# Antibody substitutions against an SRPBCC family protein

Target, an SRPBCC family protein: MPRVERKIEIDAARGNVFEILDDTHMGPKWNLAATEVNEISEGKFAVKSTVGDFTTIRTETIENEKISLKIEGGIFTSMGYILTPKGDKVEATIWGEFDDEKNEKLLLKAGEILLESLKRYAEFLEVGGNPEDFNKKQITVAP

Starting Fv, with heavy (H:) and light (L:) chains each numbered sequentially: VH: EVQLLESGGDLIQPGGSLRLSCAASGVNIGDIELSWVRQAPGKGLEWVSIIDYEGDIYYADSVKGRFTISRDNSKNTLYLQMHSLRAEDTAVYYCARYKKLSGFKVWGKGTTVTVSS VL: DIVMTQSPSFLSASVGDRVTITCRASQGIGAWLAWYQQKPGKAPKLLIQAASLLQSGVPSRFSGSGSGTEFTLTISSLQPEDFATYYCQQNDDYPLTFGQGTKVEIK

Computed backbone of the complex, before any changes:
Amino acid sequence: MPRVERKIEIDAARGNVFEILDDTHMGPKWNLAATEVNEISEGKFAVKSTVGDFTTIRTETIENEKISLKIEGGIFTSMGYILTPKGDKVEATIWGEFDDEKNEKLLLKAGEILLESLKRYAEFLEVGGNPEDFNKKQITVAP
Amino acid sequence: EVQLLESGGDLIQPGGSLRLSCAASGVNIGDIELSWVRQAPGKGLEWVSIIDYEGDIYYADSVKGRFTISRDNSKNTLYLQMHSLRAEDTAVYYCARYKKLSGFKVWGKGTTVTVSS
Amino acid sequence: DIVMTQSPSFLSASVGDRVTITCRASQGIGAWLAWYQQKPGKAPKLLIQAASLLQSGVPSRFSGSGSGTEFTLTISSLQPEDFATYYCQQNDDYPLTFGQGTKVEIK
Repeated sequence: MPRVERKIEIDAARGNVFEILDDTHMGPKWNLAATEVNEISEGKFAVKSTVGDFTTIRTETIENEKISLKIEGGIFTSMGYILTPKGDKVEATIWGEFDDEKNEKLLLKAGEILLESLKRYAEFLEVGGNPEDFNKKQITVAP
Repeated sequence: EVQLLESGGDLIQPGGSLRLSCAASGVNIGDIELSWVRQAPGKGLEWVSIIDYEGDIYYADSVKGRFTISRDNSKNTLYLQMHSLRAEDTAVYYCARYKKLSGFKVWGKGTTVTVSS
Repeated sequence: DIVMTQSPSFLSASVGDRVTITCRASQGIGAWLAWYQQKPGKAPKLLIQAASLLQSGVPSRFSGSGSGTEFTLTISSLQPEDFATYYCQQNDDYPLTFGQGTKVEIK
């Protein structure tokens, strides 16, 4: 089964990064790849995203380490997050599995966007930023 | 759904000992951070102690050396062993799930400890 | 220890009023602050996390703001069920500390 994977290093506590990922309701607050998230039932969410609409079903949770999701109705079949300690930082890994290889580039880009969004939000919170002041669409001027 | 249920509150004389229990369901307590928070009659909330999922333990200064927090993962139960009880320990004791970003997300119903002659 | 001071300690308001409760920290705590509602005889209930993030199932008339040392909880249109005591709590550093509480009485 085709699989994509992206990694990013985040300068924030692993537990705080996990809490951000674990709270599915708040995804649209920080994640540029997600525009709407609505709970269908416990652990099951309808998602509108940059890669189309789909349903997520939580299949595995290991506190501070791992989240796995089954995907229905989208261009991919499963996805998940893995958090790995890296000294004072944490490495966040996103992976996705899909059937049709034509979707590989789109899914790689969506994963990259998600991880960059996660990094920006987690690091903003780590230094005491107030969530109400966070704008996920704010463009950072490159040096 | 995570649920927490405290028990073991009682009337006890000063200098006595008591053990509180907090039974958890819907989660393995080894995977979460659990805390005791108390509230004296007519007073505000006071944090007492916490044990995290890695087993690191912290206490309020008012209870250090007298109280011991522990957990038994096989029974999915958090404990607070209290020794050398004083009148000022009189309170409702809550078991609560802690998360750094959230604070105290899930609370039990509380159990009442009364320390009186 | 980080001392949390709430203002006012008591307030009385009518249904429909806008209510604001202030919480001050003795040192900067970033946005590491939660708000709780407690009704008589009940355990506290988390309303707001990280200074401004509303908990799922909490009515949108509740909102929080602030960072650093000054924080507010606002109820935009007070309802009869909002009669309660409200607590702020910092989770920046141990020992975790609560404000003394603000009792809201509805006329």

All structures and outcomes here come from prediction, and no affinity was measured.

## H:p.Tyr53His + L:p.Ala50Ile

The calculation strongly favored this mutant over the starting design, making it the baseline. In CDR-L2, L:Ala50 had packed against target Pro131; isoleucine also reached Leu125, plausibly covering more hydrophobic surface. In CDR-H2, H:Tyr53 had grazed target Arg14 and Asn64, whereas histidine grazed only Asn64. New packing also joined H:Asp31, H:Lys100 and H:Leu101 to target Glu63, Asn16 and Ile20, respectively.

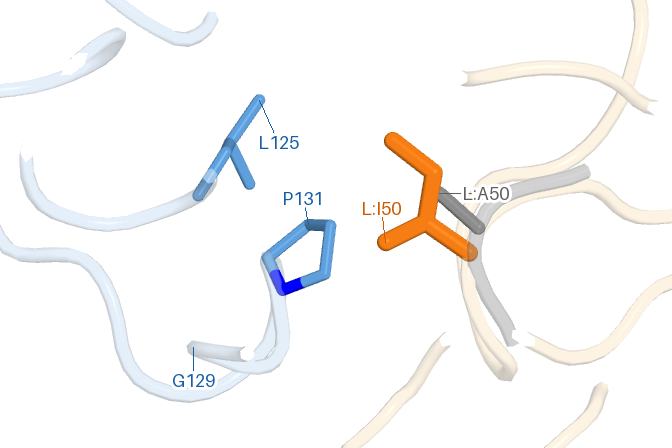
L:p.Ala50Ile beside target Leu125, Gly129 and Pro131, with the old side chain gray, the new one orange and the target blue. In every panel, a dashed line is a polar contact in that particular model; the text follows the consensus of the predictions, so the two can differ.

## H:p.His53Tyr + H:p.Lys99Arg + H:p.Lys105Asp

This combination was heavily disfavored. No reliable pose emerged, so its contacts could not be read. In the baseline, H:Lys99 of CDR-H3 packed against target Glu19 and formed a salt bridge with Asp22, while H:His53 and H:Lys105 made little contact. Arginine preserved a positive charge and aspartate reversed one, but the cause remained unresolved.

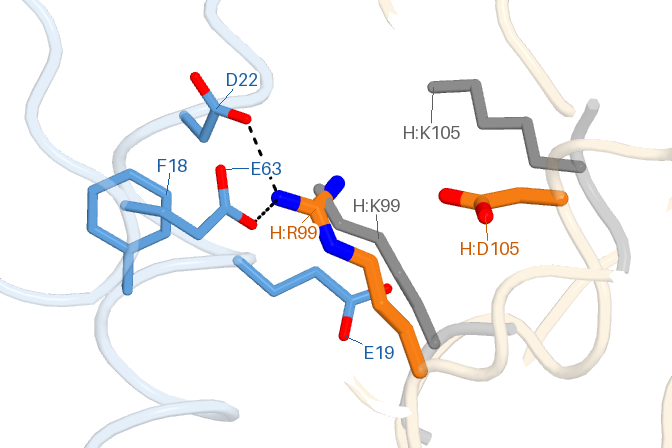
H:p.Lys99Arg + H:p.Lys105Asp with target Phe18, Glu19, Asp22 and Glu63.

## H:p.Arg97Leu + L:p.Ile50Ala

The calculation came down firmly against this pair and could not place the antibody with confidence. Leucine could not reproduce the salt bridge from H:Arg97, in CDR-H3, to target Glu63, and alanine shortened the side chain that had spanned target Leu125 and Pro131. Either loss might have mattered.

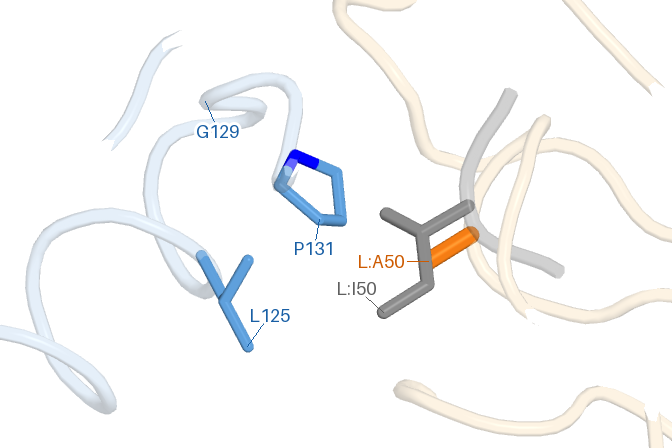
L:p.Ile50Ala with target Leu125, Gly129 and Pro131.

## H:p.Glu33Asp + H:p.His53Tyr + L:p.Gln55Arg

The calculation was indifferent to this mutant, and the baseline stayed. Neither H:33 in CDR-H1 nor L:55 in CDR-L2 held a persistent target contact, before or after. H:Tyr53 packed against target Asn64 and H:Lys99 gained a salt bridge to Glu63, yet these additions brought no net advantage.

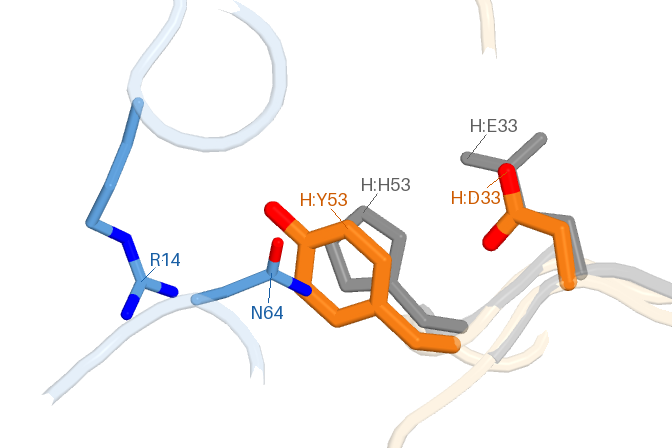
H:p.His53Tyr + H:p.Glu33Asp with target Arg14 and Asn64.

## H:p.Lys99Arg + L:p.Ser56Ala

Favored by the calculation, this pair became the baseline. H:Arg99 kept lysine's contacts with target Glu19 and Asp22 and added a salt bridge to Glu63; its broad guanidinium group may have suited an acidic cluster. In CDR-L2, L:Ala56 gave up serine's hydrogen bond to target His25 but still packed there. Neither substitution's share was isolated.

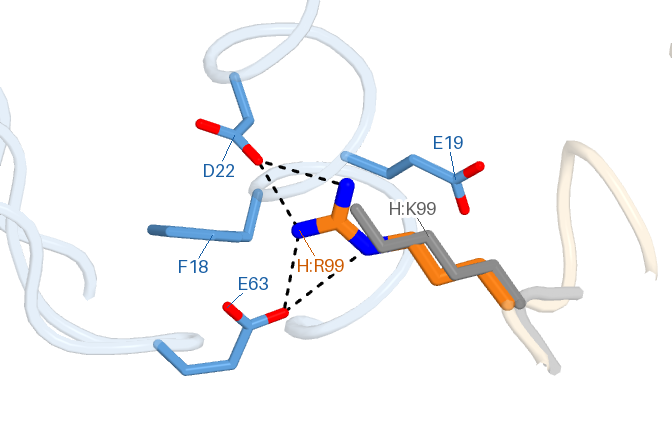
H:p.Lys99Arg with target Phe18, Glu19, Asp22 and Glu63.

## H:p.Lys100Tyr + L:p.Ala31Thr + L:p.Leu54Met

These substitutions were sharply disfavored and yielded no trustworthy pose. H:Lys100 in CDR-H3 had rested against target Asn16, and L:Ala31 in CDR-L1 against Asn130; L:Leu54 had no lasting contact. An aromatic ring or a branched threonine might have crowded those sites, though no structure could confirm it.

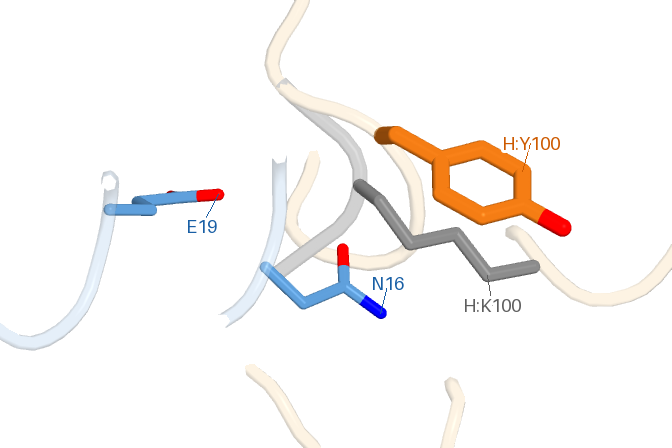
H:p.Lys100Tyr, laid onto the baseline pose, with target Asn16 and Glu19.

## H:p.Ile32Val + H:p.Lys100Arg + H:p.Leu101Val

Although chemically conservative, this mutant was strongly disfavored, and its pose was uncertain. H:Leu101 in CDR-H3 had packed among target Asn16, Glu19, Ile20 and Leu125, its backbone hydrogen-bonded to Glu19. Valine may have been too short there. However, the contacts of H:Ile32 with target Glu63 and H:Lys100 with Asn16 were also at stake.

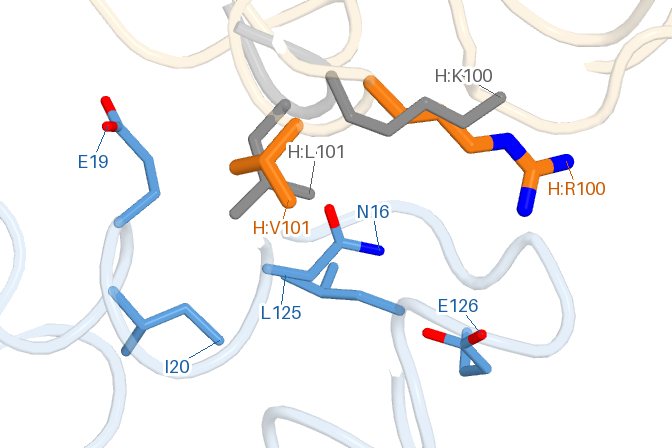
H:p.Leu101Val + H:p.Lys100Arg with target Asn16, Glu19, Ile20, Leu125 and Glu126.

## H:p.Asp31Glu + H:p.Leu101His + L:p.Ile50Ala

The calculation disfavored this trio by a wide margin, leaving no dependable pose. Both binder side chains that packed on target Leu125 had changed, H:Leu101 to a polar ring and L:Ile50 to a methyl group, probably weakening the hydrophobic fit. H:Asp31, which had lain against target Glu63, also grew longer.

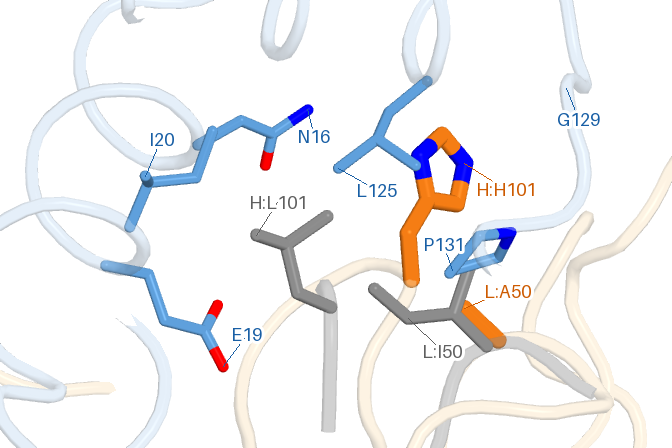
H:p.Leu101His + L:p.Ile50Ala, laid onto the baseline pose, with target Asn16, Glu19, Ile20, Leu125, Gly129 and Pro131.

## H:p.His53Tyr + L:p.Gly30Asn + L:p.Trp32Arg

This mutant was favored and replaced the baseline. In CDR-L1, L:Trp32 had only brushed target Asn16, Leu125 and Glu126, whereas arginine hydrogen-bonded to the Glu126 backbone. Exposed carbonyls near a helix end often suit such donors. L:Asn30 and H:Tyr53 turned faint touches into packing on target Gly128 and Asn64, respectively, while H:Lys100 lost its packing on Asn16. Tyrosine had appeared earlier without a gain, hinting that the light-chain pair mattered more.

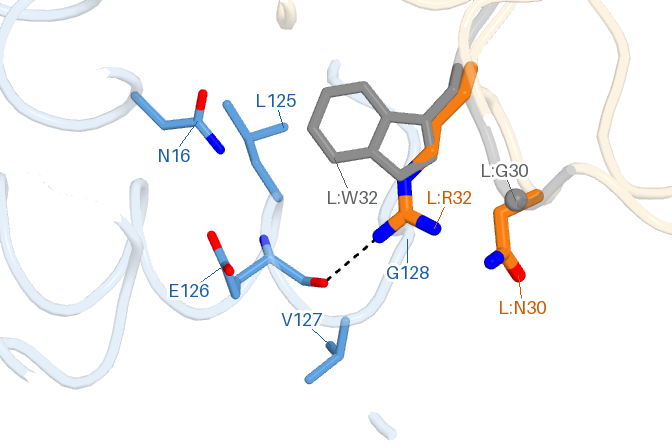
L:p.Trp32Arg + L:p.Gly30Asn with target Asn16, Leu125, Glu126, Val127 and Gly128.

## H:p.Lys105Asp + L:p.Ile50Ala

Here the calculation strongly favored the baseline over the mutant. L:Ala50 kept target Pro131 but lost Leu125, and nearby L:Ser52 lost its hydrogen bonds to Asn130 and the Glu132 backbone, suggesting that isoleucine had steadied the loop. In CDR-H3, H:Lys105 had skimmed target Asp23; aspartate made no stable contact and may have been repelled.

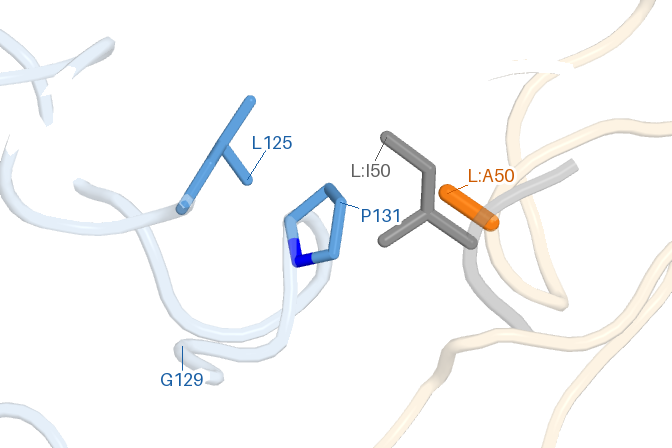
L:p.Ile50Ala with target Leu125, Gly129 and Pro131.

## H:p.Arg97Lys + L:p.Asn30Leu

The pair was disfavored. H:Lys97 still bridged to target Glu63, and L:Leu30 still packed on Gly128, so the direct contacts did not explain why. Elsewhere, H:Arg99 traded its salt bridge with target Asp22 for contacts with Gly15 and Asn64, and H:Tyr53 lost its packing on Asn64. These shifts may have outweighed moving H:Glu1 away from the like-charged target Glu42.

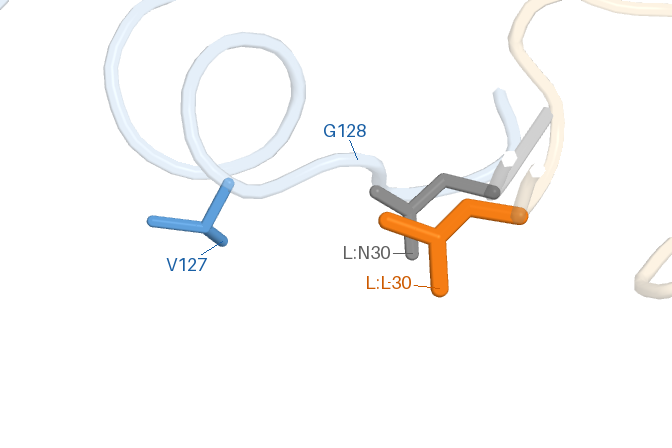
L:p.Asn30Leu with target Val127 and Gly128.

## H:p.Ile32Leu + L:p.Gln55Arg

Neither favored nor disfavored, this mutant left the baseline in place. In CDR-H1, H:Leu32 packed on target Glu63 as isoleucine had, consistent with their equal size. L:Arg55 lost only glutamine's marginal contact with target Met26.

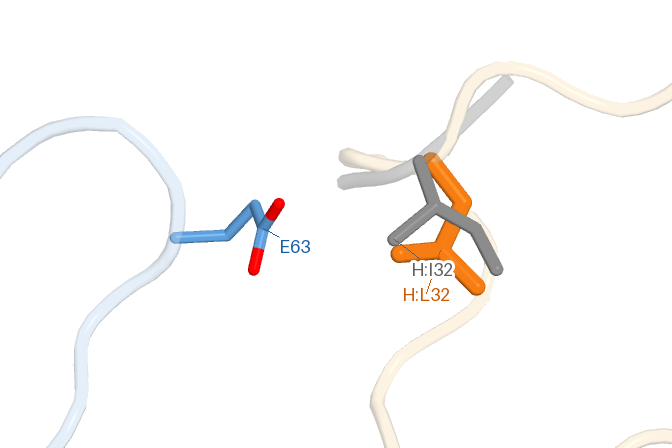
H:p.Ile32Leu with target Glu63.

## L:p.Ile50Ala + L:p.Leu53Ile

The calculation disfavored these CDR-L2 substitutions. L:Ile53 preserved leucine's packing on target Met26 and Pro131. L:Ala50 again lost target Leu125, and the L:Ser52 hydrogen bonds to Asn130 and Glu132 again disappeared. That repetition made the alanine the likelier cause.

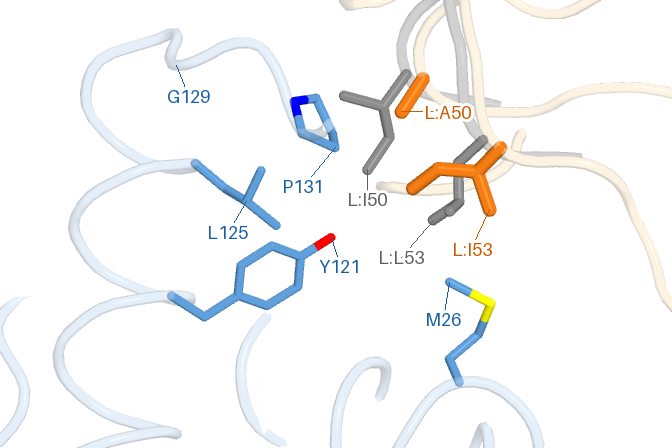
L:p.Leu53Ile + L:p.Ile50Ala with target Met26, Tyr121, Leu125, Gly129 and Pro131.

## H:p.Gly30Asp + H:p.Ile32Leu

This mutant came out about level with the baseline and was not kept. H:30, in CDR-H1, had no consistent target contact as glycine or aspartate, and H:Leu32 again retained the packing on target Glu63.

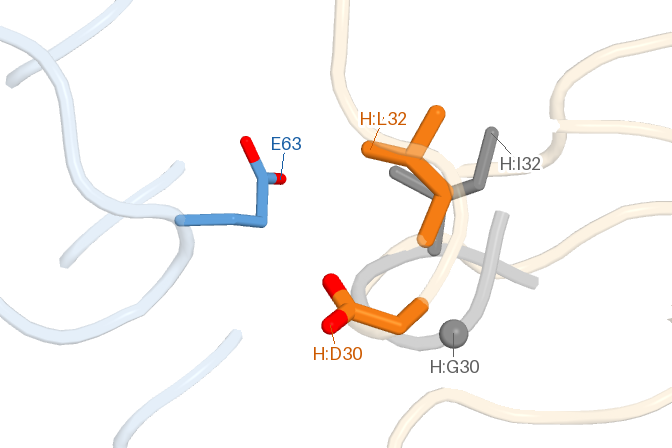
H:p.Ile32Leu + H:p.Gly30Asp with target Glu63.

## The resulting design and the target's preferences

The best design, strongly favored over the start and with a confidently predicted interface, carried H:p.Lys99Arg + L:p.Gly30Asn + L:p.Trp32Arg + L:p.Ala50Ile + L:p.Ser56Ala. H:53 had returned to tyrosine.

Its sequences were: VH: EVQLLESGGDLIQPGGSLRLSCAASGVNIGDIELSWVRQAPGKGLEWVSIIDYEGDIYYADSVKGRFTISRDNSKNTLYLQMHSLRAEDTAVYYCARYRKLSGFKVWGKGTTVTVSS VL: DIVMTQSPSFLSASVGDRVTITCRASQGINARLAWYQQKPGKAPKLLIQIASLLQAGVPSRFSGSGSGTEFTLTISSLQPEDFATYYCQQNDDYPLTFGQGTKVEIK

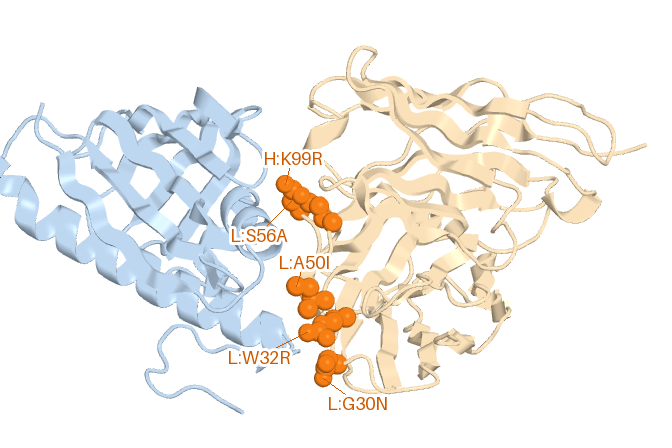
The final complex, with the target pale blue, the binder pale orange and side chains that differ from the start as orange spheres.

No substitution was tested alone, so preferences at single positions remained inferences. The predictions favored sizeable aliphatic side chains around target Leu125: L:Ile50, which also reached Pro131, and H:Leu101, which also reached Ile20. L:Leu53 extended this packing to target Met26.

They also favored arginines at H:97 and H:99 facing the acidic patch of target Glu19, Asp22 and Glu63. Hydrogen bonds completed the modelled interface: H:Ser102 to target Glu19, L:Arg32 to the Glu126 backbone, L:Ser52 to Asn130 and Glu132, and the L:Gly66 backbone to Asn130. Leucine at H:32 and the changes tried at H:30, H:33 and L:55 appeared tolerated.

The clearest thing to avoid was a return to alanine at L:50, disfavored in every combination. More tentatively, the predictions argued against a shorter or polar residue at H:101, losing the charge at H:97, aspartate at H:105, and bulkier residues at H:100 or L:31.